Substitutions in a minibinder against ribosomal protein bL21

The target was large ribosomal subunit protein bL21 from Actinomycetota: MYAIVRSGGRQEKVAVGDTVVMDRQSAELGSNISLPALLVVENGKVTHDAATLSATKVTAEVVSHDRGPKIKIQHYRNKTGYKRRLGHRQELTTVRVTDIKVGK

The starting minibinder was: SREKRRILKQMIEIAREFERYFPDKERAETFLFALEAALEEGDISEKMLKALFDFATEIFKKFAKESKDKKAYRRMRDRIRKVYRAIYQ

Backbone model:
Amino acid sequence: MYAIVRSGGRQEKVAVGDTVVMDRQSAELGSNISLPALLVVENGKVTHDAATLSATKVTAEVVSHDRGPKIKIQHYRNKTGYKRRLGHRQELTTVRVTDIKVGK
Amino acid sequence: SREKRRILKQMIEIAREFERYFPDKERAETFLFALEAALEEGDISEKMLKALFDFATEIFKKFAKESKDKKAYRRMRDRIRKVYRAIYQ
Repeated sequence: MYAIVRSGGRQEKVAVGDTVVMDRQSAELGSNISLPALLVVENGKVTHDAATLSATKVTAEVVSHDRGPKIKIQHYRNKTGYKRRLGHRQELTTVRVTDIKVGK
Repeated sequence: SREKRRILKQMIEIAREFERYFPDKERAETFLFALEAALEEGDISEKMLKALFDFATEIFKKFAKESKDKKAYRRMRDRIRKVYRAIYQ
């Protein structure tokens, strides 16, 4: 059994126990968040209708909040139009999928 | 089986060729993701293949309903009909 979920600007294939890394969420460590379900596949059944998917619950537990590494700009050799990345680190949240409950 | 893998690849080819004509880009992306996941799994059931084709027909119906490009519609329709025959024979 797995679901395809919306995670920010992309889609992720997830099963119970999988982790997903996304942009920083405000939720506390150990709390639950919902991931929007786009598809569910279970035992050769594909759930793709909008009503069932809107009632579907994909639950994930917040595991950690991290900062991404500082990215060095090492290969910008064109002096015209060259822009330095100003030392930003992406703030990230890691969640673990704990439940996938197909709507009825 | 080689036949089911061939059918999955055909659906992927159709979806990619006509991707720009689909009004719902997110659902088209989800459909492609599901097809590629099934291909990677390798040995899919006939039930699963038919379920994926059912999803394909939902996508096709939206193209048919909203497209102004009649040539593209006919090409996609004809290719989808070939996939149907391959699954249900």

All structures and binding effects described here were predicted by computation, not measured in experiments.

The first mutant changed binder threonine 30 to serine and alanine 37 to tyrosine. It underperformed in silico. Thr30 had nestled against target Ile4, Leu38 and Leu39; serine, a methyl group smaller, lost that packing and made only a backbone hydrogen bond with target Gln11. Tyr37 added contact with target Tyr2, apparently without compensating. The starting design remained the parent, the sequence from which further mutants were made.

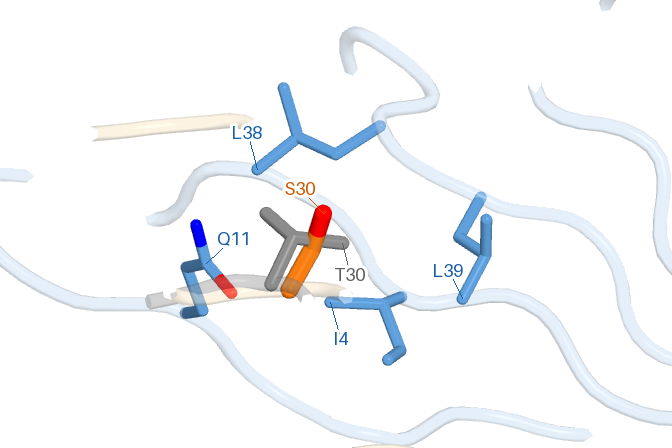
Threonine 30 to serine, with the old side chain gray, the new one orange, and target Ile4, Gln11, Leu38 and Leu39 blue. Each close-up shows one of several predicted models, with close polar atoms joined by dashes; the description keeps to bonds found in a majority of the models.

Glutamate 29 to alanine, alanine 34 to glycine and alanine 37 to arginine were together predicted to impair binding severely. No reliable complex emerged. Glycine may have loosened the binder's second helix, and arginine may have repelled target Lys13, which Ala37 had touched.

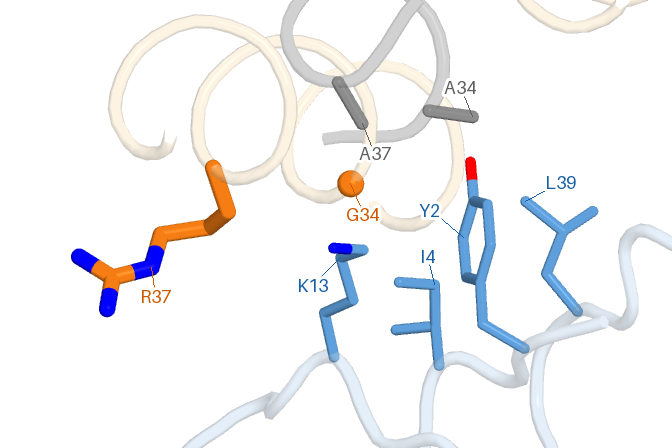
Alanine 34 to glycine and alanine 37 to arginine, near target Tyr2, Ile4, Lys13 and Leu39.

Pairing alanine 51 to isoleucine with phenylalanine 55 to proline gave a much poorer predicted binder, with no dependable placement on the target. Ala51 had rested on target Val46, and Phe55 on Leu39 and His48. Proline removed that aromatic ring and probably disrupted the binder's third helix.

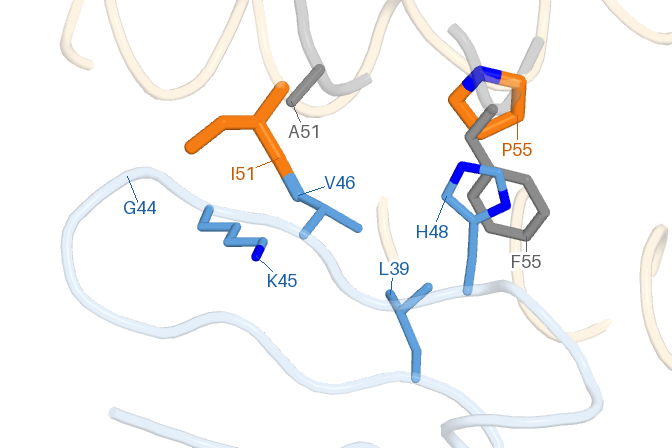
Alanine 51 to isoleucine and phenylalanine 55 to proline, near target Leu39, Val46 and His48.

A mutant combining arginine 27 to asparagine, phenylalanine 33 to tyrosine and glutamate 58 to serine came out far behind in the prediction. The shorter Asn27 lost arginine's hydrogen bond to the backbone of target His48, a plausible cost, although Ser58 still bonded to that residue. Tyr33 gained a hydrogen bond to the target's Lys13 backbone but lost contact with Glu12.

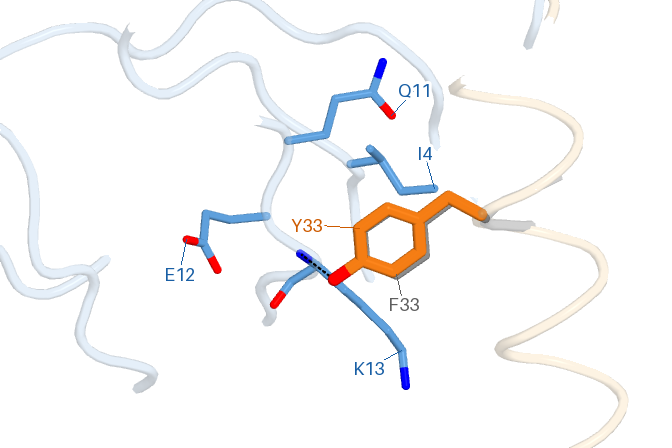
Phenylalanine 33 to tyrosine, beside target Ile4, Gln11, Glu12 and Lys13.

With glutamate 41 to aspartate and methionine 48 to phenylalanine, the next mutant outperformed the parent in silico. Glu41 had made no lasting contact, whereas Asp41 formed a salt bridge with target Lys13. Phe48 covered target Val41, Gly44 and Val46 as methionine had, perhaps fitting this nonpolar patch better with its rigid ring. Either could have helped, and both were carried into the new parent.

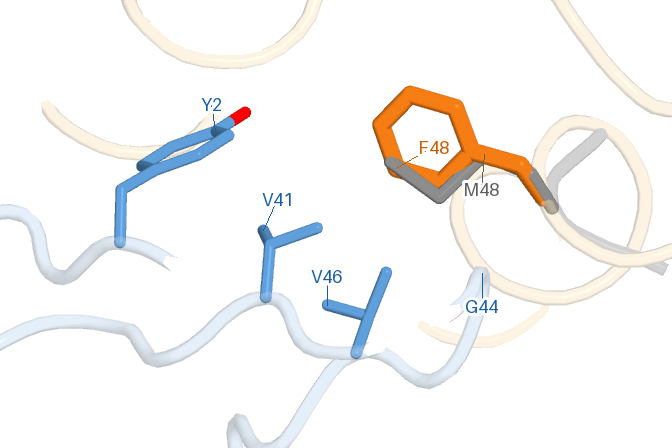
Methionine 48 to phenylalanine, beside target Tyr2, Val41, Gly44 and Val46.

Isoleucine 14 to leucine, phenylalanine 18 to methionine and methionine 76 to isoleucine were jointly predicted to be neutral and were not kept. These sites in the first and fourth helices stayed hydrophobic and off the interface. Binder Lys47 lost its contacts with target Asn43 and Gly44 at no evident cost.

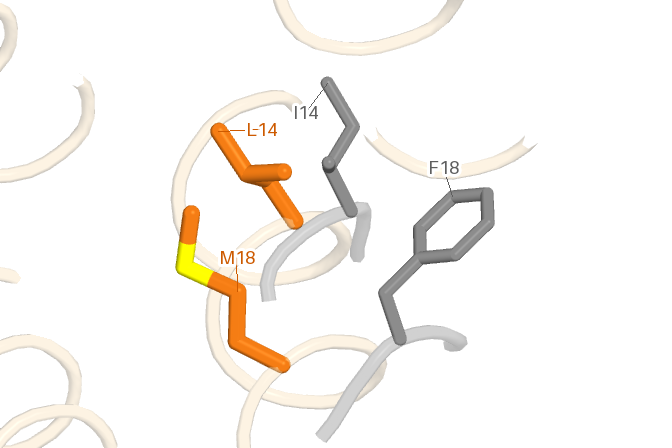
Isoleucine 14 to leucine and phenylalanine 18 to methionine, with no target residue close enough to draw.

Changing alanine 51 to serine, aspartate 54 to asparagine and glutamate 58 to threonine left the prediction about level, so the parent stayed. Ser51 added packing on target Lys45 and a hydrogen bond to the Val46 backbone. Possibly offsetting this, Thr58 drew away from target His48, and binder Glu26 and Thr30 lost backbone hydrogen bonds with target Gln11.

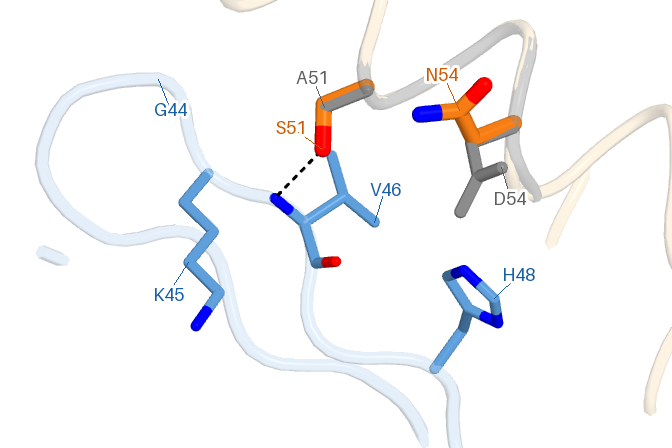
Alanine 51 to serine and aspartate 54 to asparagine, near target Lys45, Val46 and His48.

Arginine 27 to aspartate, phenylalanine 33 to lysine and phenylalanine 55 to methionine were predicted to be strongly deleterious as a set. The binding arrangement became uncertain. The mutant had given up two interface rings and the arginine that reached target His48, and a charged lysine probably suited target Ile4 poorly.

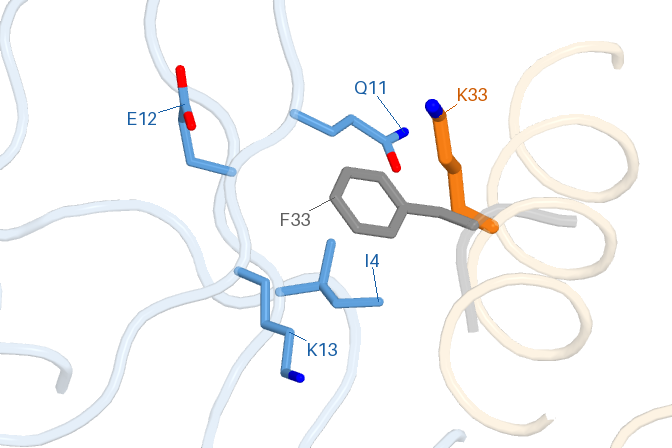
Phenylalanine 33 to lysine, overlaid on the parent's pose, with target Ile4, Gln11, Glu12 and Lys13.

The mutant carrying phenylalanine 33 to tyrosine and phenylalanine 55 to tyrosine underperformed badly in silico. Both rings kept their partners, and Tyr33 bonded to the target's Lys13 backbone, but binder Arg27 lost its bond to target His48. The contacts hardly explained so large a drop; partly burying the new hydroxyl groups may have been costly.

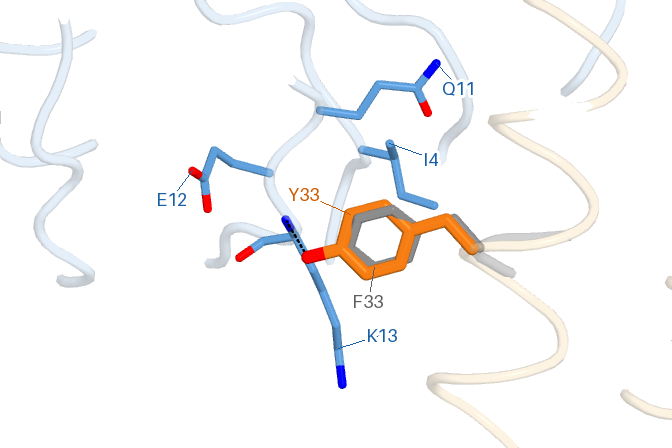
Phenylalanine 33 to tyrosine, with target Ile4, Gln11, Glu12 and Lys13.

Glutamate 26 to tyrosine, phenylalanine 55 to tyrosine and glutamate 58 to arginine produced a far poorer predicted binder that could not be placed reliably. Glu26 had formed a salt bridge with target Arg6 while contacting Gln11 and Leu38. An uncharged tyrosine could not preserve that pairing, which likely contributed.

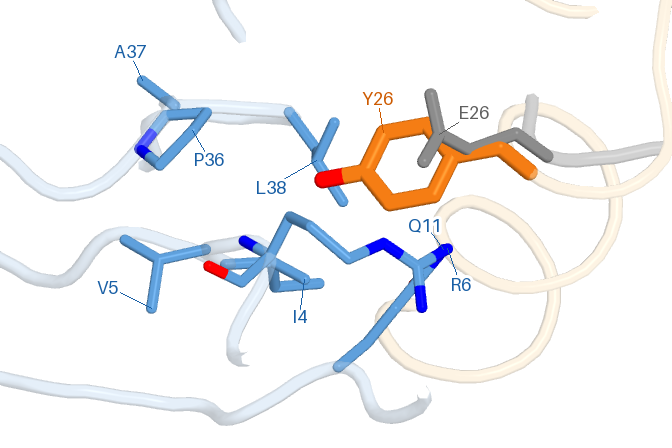
Glutamate 26 to tyrosine, overlaid on the parent's pose, near target Arg6, Gln11 and Leu38.

Alanine 51 to glycine with aspartate 54 to serine made little predicted difference and was not adopted. Glycine gave up most of the contact with target Val46, while Ser54 packed against and hydrogen-bonded to target His48, which aspartate had only grazed. Loss and gain may have cancelled.

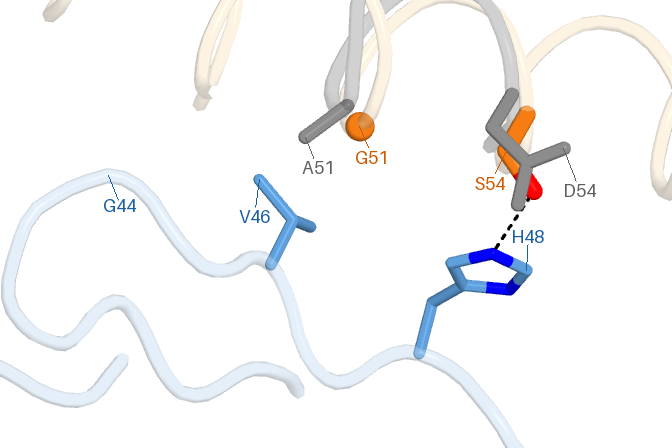
Alanine 51 to glycine and aspartate 54 to serine, near target Gly44, Val46 and His48.

Phenylalanine 33 to methionine plus glutamate 58 to aspartate was predicted to be neutral, leaving the parent in place. Met33 still lay against target Ile4, Gln11 and Glu12, though not Lys13, and Asp58 stayed on target His48. A flexible hydrophobic side chain could apparently stand in for the ring.

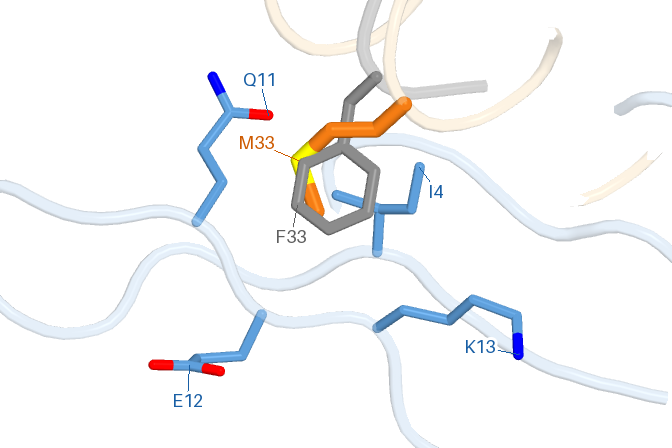
Phenylalanine 33 to methionine, beside target Ile4, Gln11, Glu12 and Lys13.

Returning aspartate 41 to glutamate, alongside phenylalanine 55 to threonine and glutamate 58 to histidine, was predicted to impair binding greatly. No trustworthy complex resulted. Threonine was probably too short to span target Leu39 and His48, and the reversion may have cost the salt bridge with target Lys13.

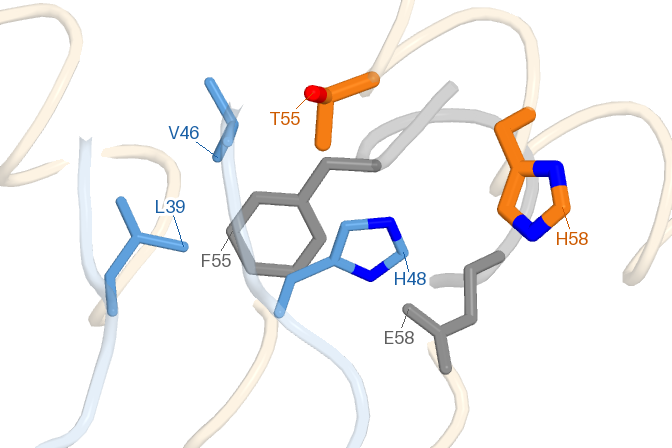
Phenylalanine 55 to threonine and glutamate 58 to histidine, near target Leu39, Val46 and His48.

A mutant with isoleucine 44 to valine, lysine 47 to glutamate and alanine 51 to glycine roughly matched the parent in silico and was set aside. Binder position 44, in a loop, remained off the interface. Glu47 lost lysine's hydrogen bond to the target's Asn43 backbone and Gly51 only brushed target Val46, but binder Phe48 gained a backbone hydrogen bond with target Gly44, perhaps compensating.

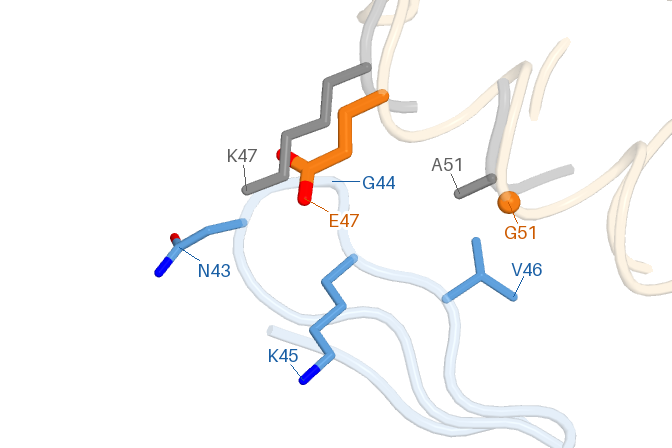
Lysine 47 to glutamate and alanine 51 to glycine, near target Asn43, Gly44 and Val46.

Leucine 52 to isoleucine with glutamate 58 to tryptophan came out behind in the prediction. Ile52 still met target Val46, but the bulky Trp58 scarcely engaged target His48, and binder Thr30 lost its backbone bond with target Gln11. Isoleucine's branching near the backbone may also have suited the helix less well.

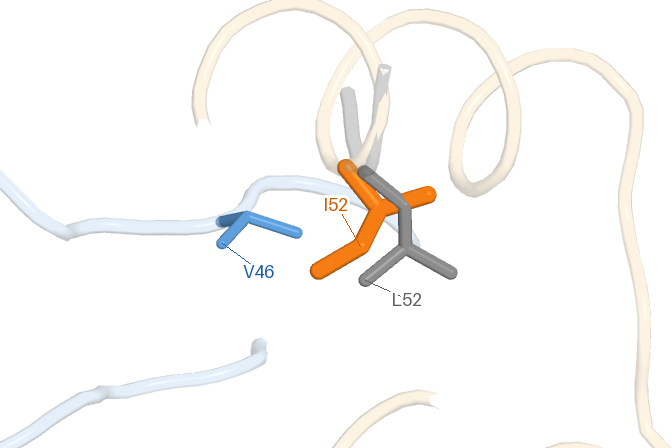
Leucine 52 to isoleucine, beside target Val46.

Together, glutamate 29 to aspartate, phenylalanine 55 to tyrosine and glutamate 58 to arginine were predicted to be highly deleterious. The shorter Asp29 lost the parent's salt bridge from this position to target Arg6. Tyr55 left target Leu39, Arg58 hardly met target His48, and binder Arg27 lost its hydrogen bond, suggesting a looser grip along both helices.

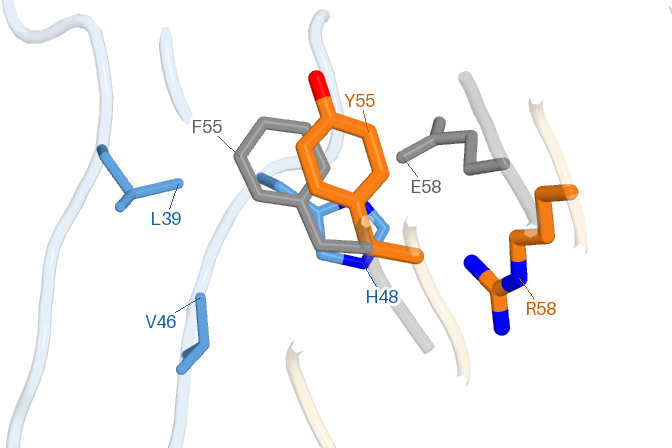
Phenylalanine 55 to tyrosine and glutamate 58 to arginine, near target Leu39, Val46 and His48.

Glutamate 29 to asparagine, threonine 30 to leucine and phenylalanine 48 to glutamine fell far behind in silico, with no well-defined bound position. Asparagine removed a charge facing target Arg6, leucine lacked the hydroxyl that had bonded to target Gln11, and polar glutamine probably matched target Val41 and Val46 poorly.

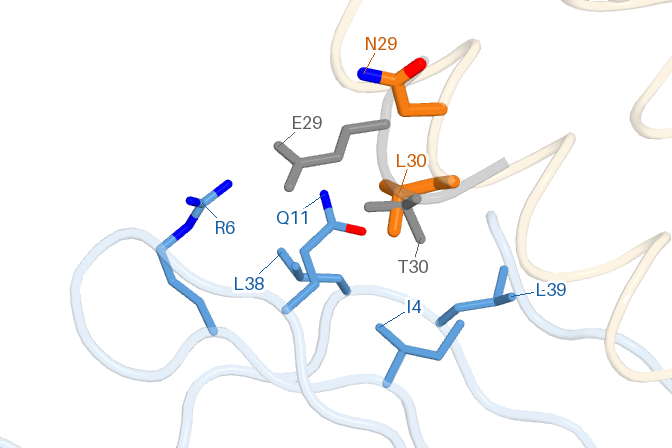
Threonine 30 to leucine and glutamate 29 to asparagine, near target Ile4, Arg6, Gln11, Leu38 and Leu39.

Combining arginine 27 to leucine with alanine 51 to tyrosine yielded a much poorer predicted binder whose placement was uncertain. Leucine's side chain could not hydrogen-bond to the target's His48 backbone, and tyrosine may have crowded target Val46 where alanine had fitted.

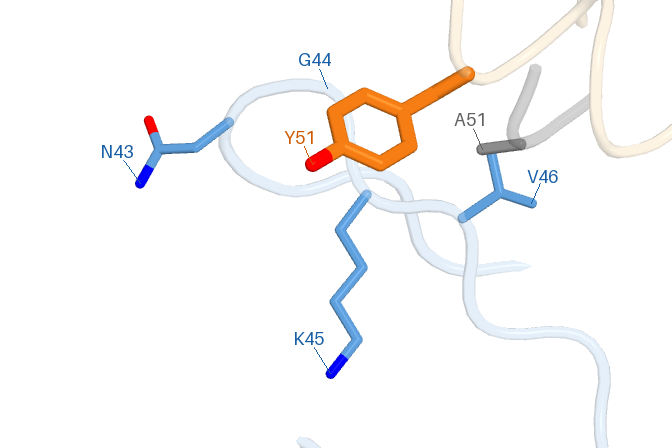
Alanine 51 to tyrosine, near target Asn43, Gly44, Lys45 and Val46.

Alanine 28 to proline, phenylalanine 31 to leucine and glutamate 58 to serine were together predicted to improve binding, and all were kept. The contacts did not explain the gain. Binder positions 28 and 31 had no stable target partner before or after, Ser58 only skimmed target His48 where glutamate had packed, and binder Glu29 came away from target Gln11. A subtle adjustment of the second helix was one possibility.

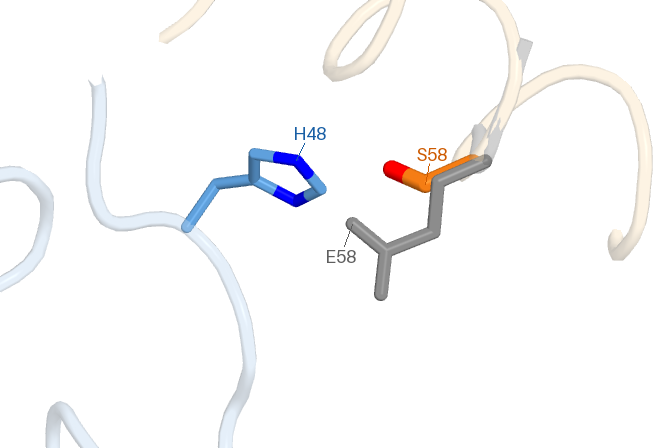
Glutamate 58 to serine, beside target His48.

This mutant was the best design overall and a far better predicted binder than the start, with a confidently modelled interface. It carried Pro28, Leu31, Asp41, Phe48 and Ser58: SREKRRILKQMIEIAREFERYFPDKERPETLLFALEAALEDGDISEKFLKALFDFATSIFKKFAKESKDKKAYRRMRDRIRKVYRAIYQ

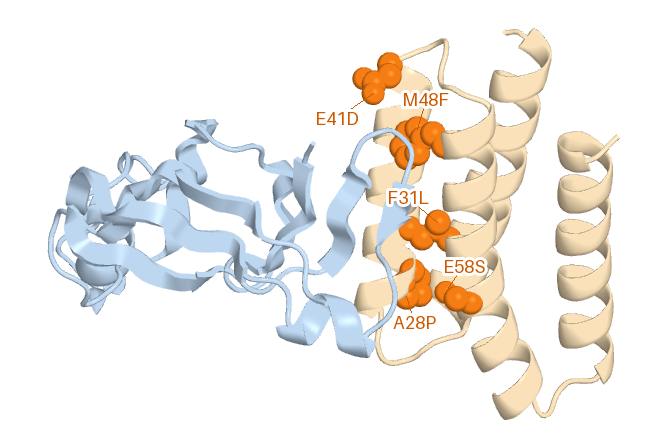
The final complex, with the target pale blue, the binder pale orange and side chains differing from the start as orange spheres.

The predictions favored an interface carried by the binder's second and third helices. On the second, they favored acidic Glu26 facing target Arg6, the long hydrogen-bond donor Arg27 reaching the target's His48 backbone, and Thr30 combining nonpolar packing with a hydrogen bond to target Gln11. Position 33 suited phenylalanine or methionine over target Ile4. On the third helix, they favored hydrophobic Phe48 and Leu52 around target Val46, a small residue at 51, and Phe55 against target Leu39 and His48. Binder Asp41 arrived with Phe48, but its salt bridge was absent from the final interface. Binder positions 47, 54 and 58 tolerated some polar alternatives.

The predictions disfavored mutants that replaced binder Glu26, Arg27, Thr30 or Phe55, put tyrosine or lysine at 33, or added bulk at 37, 51 or 58. Because every mutant combined substitutions, these preferences were inferred from patterns across mutants rather than from any isolated change.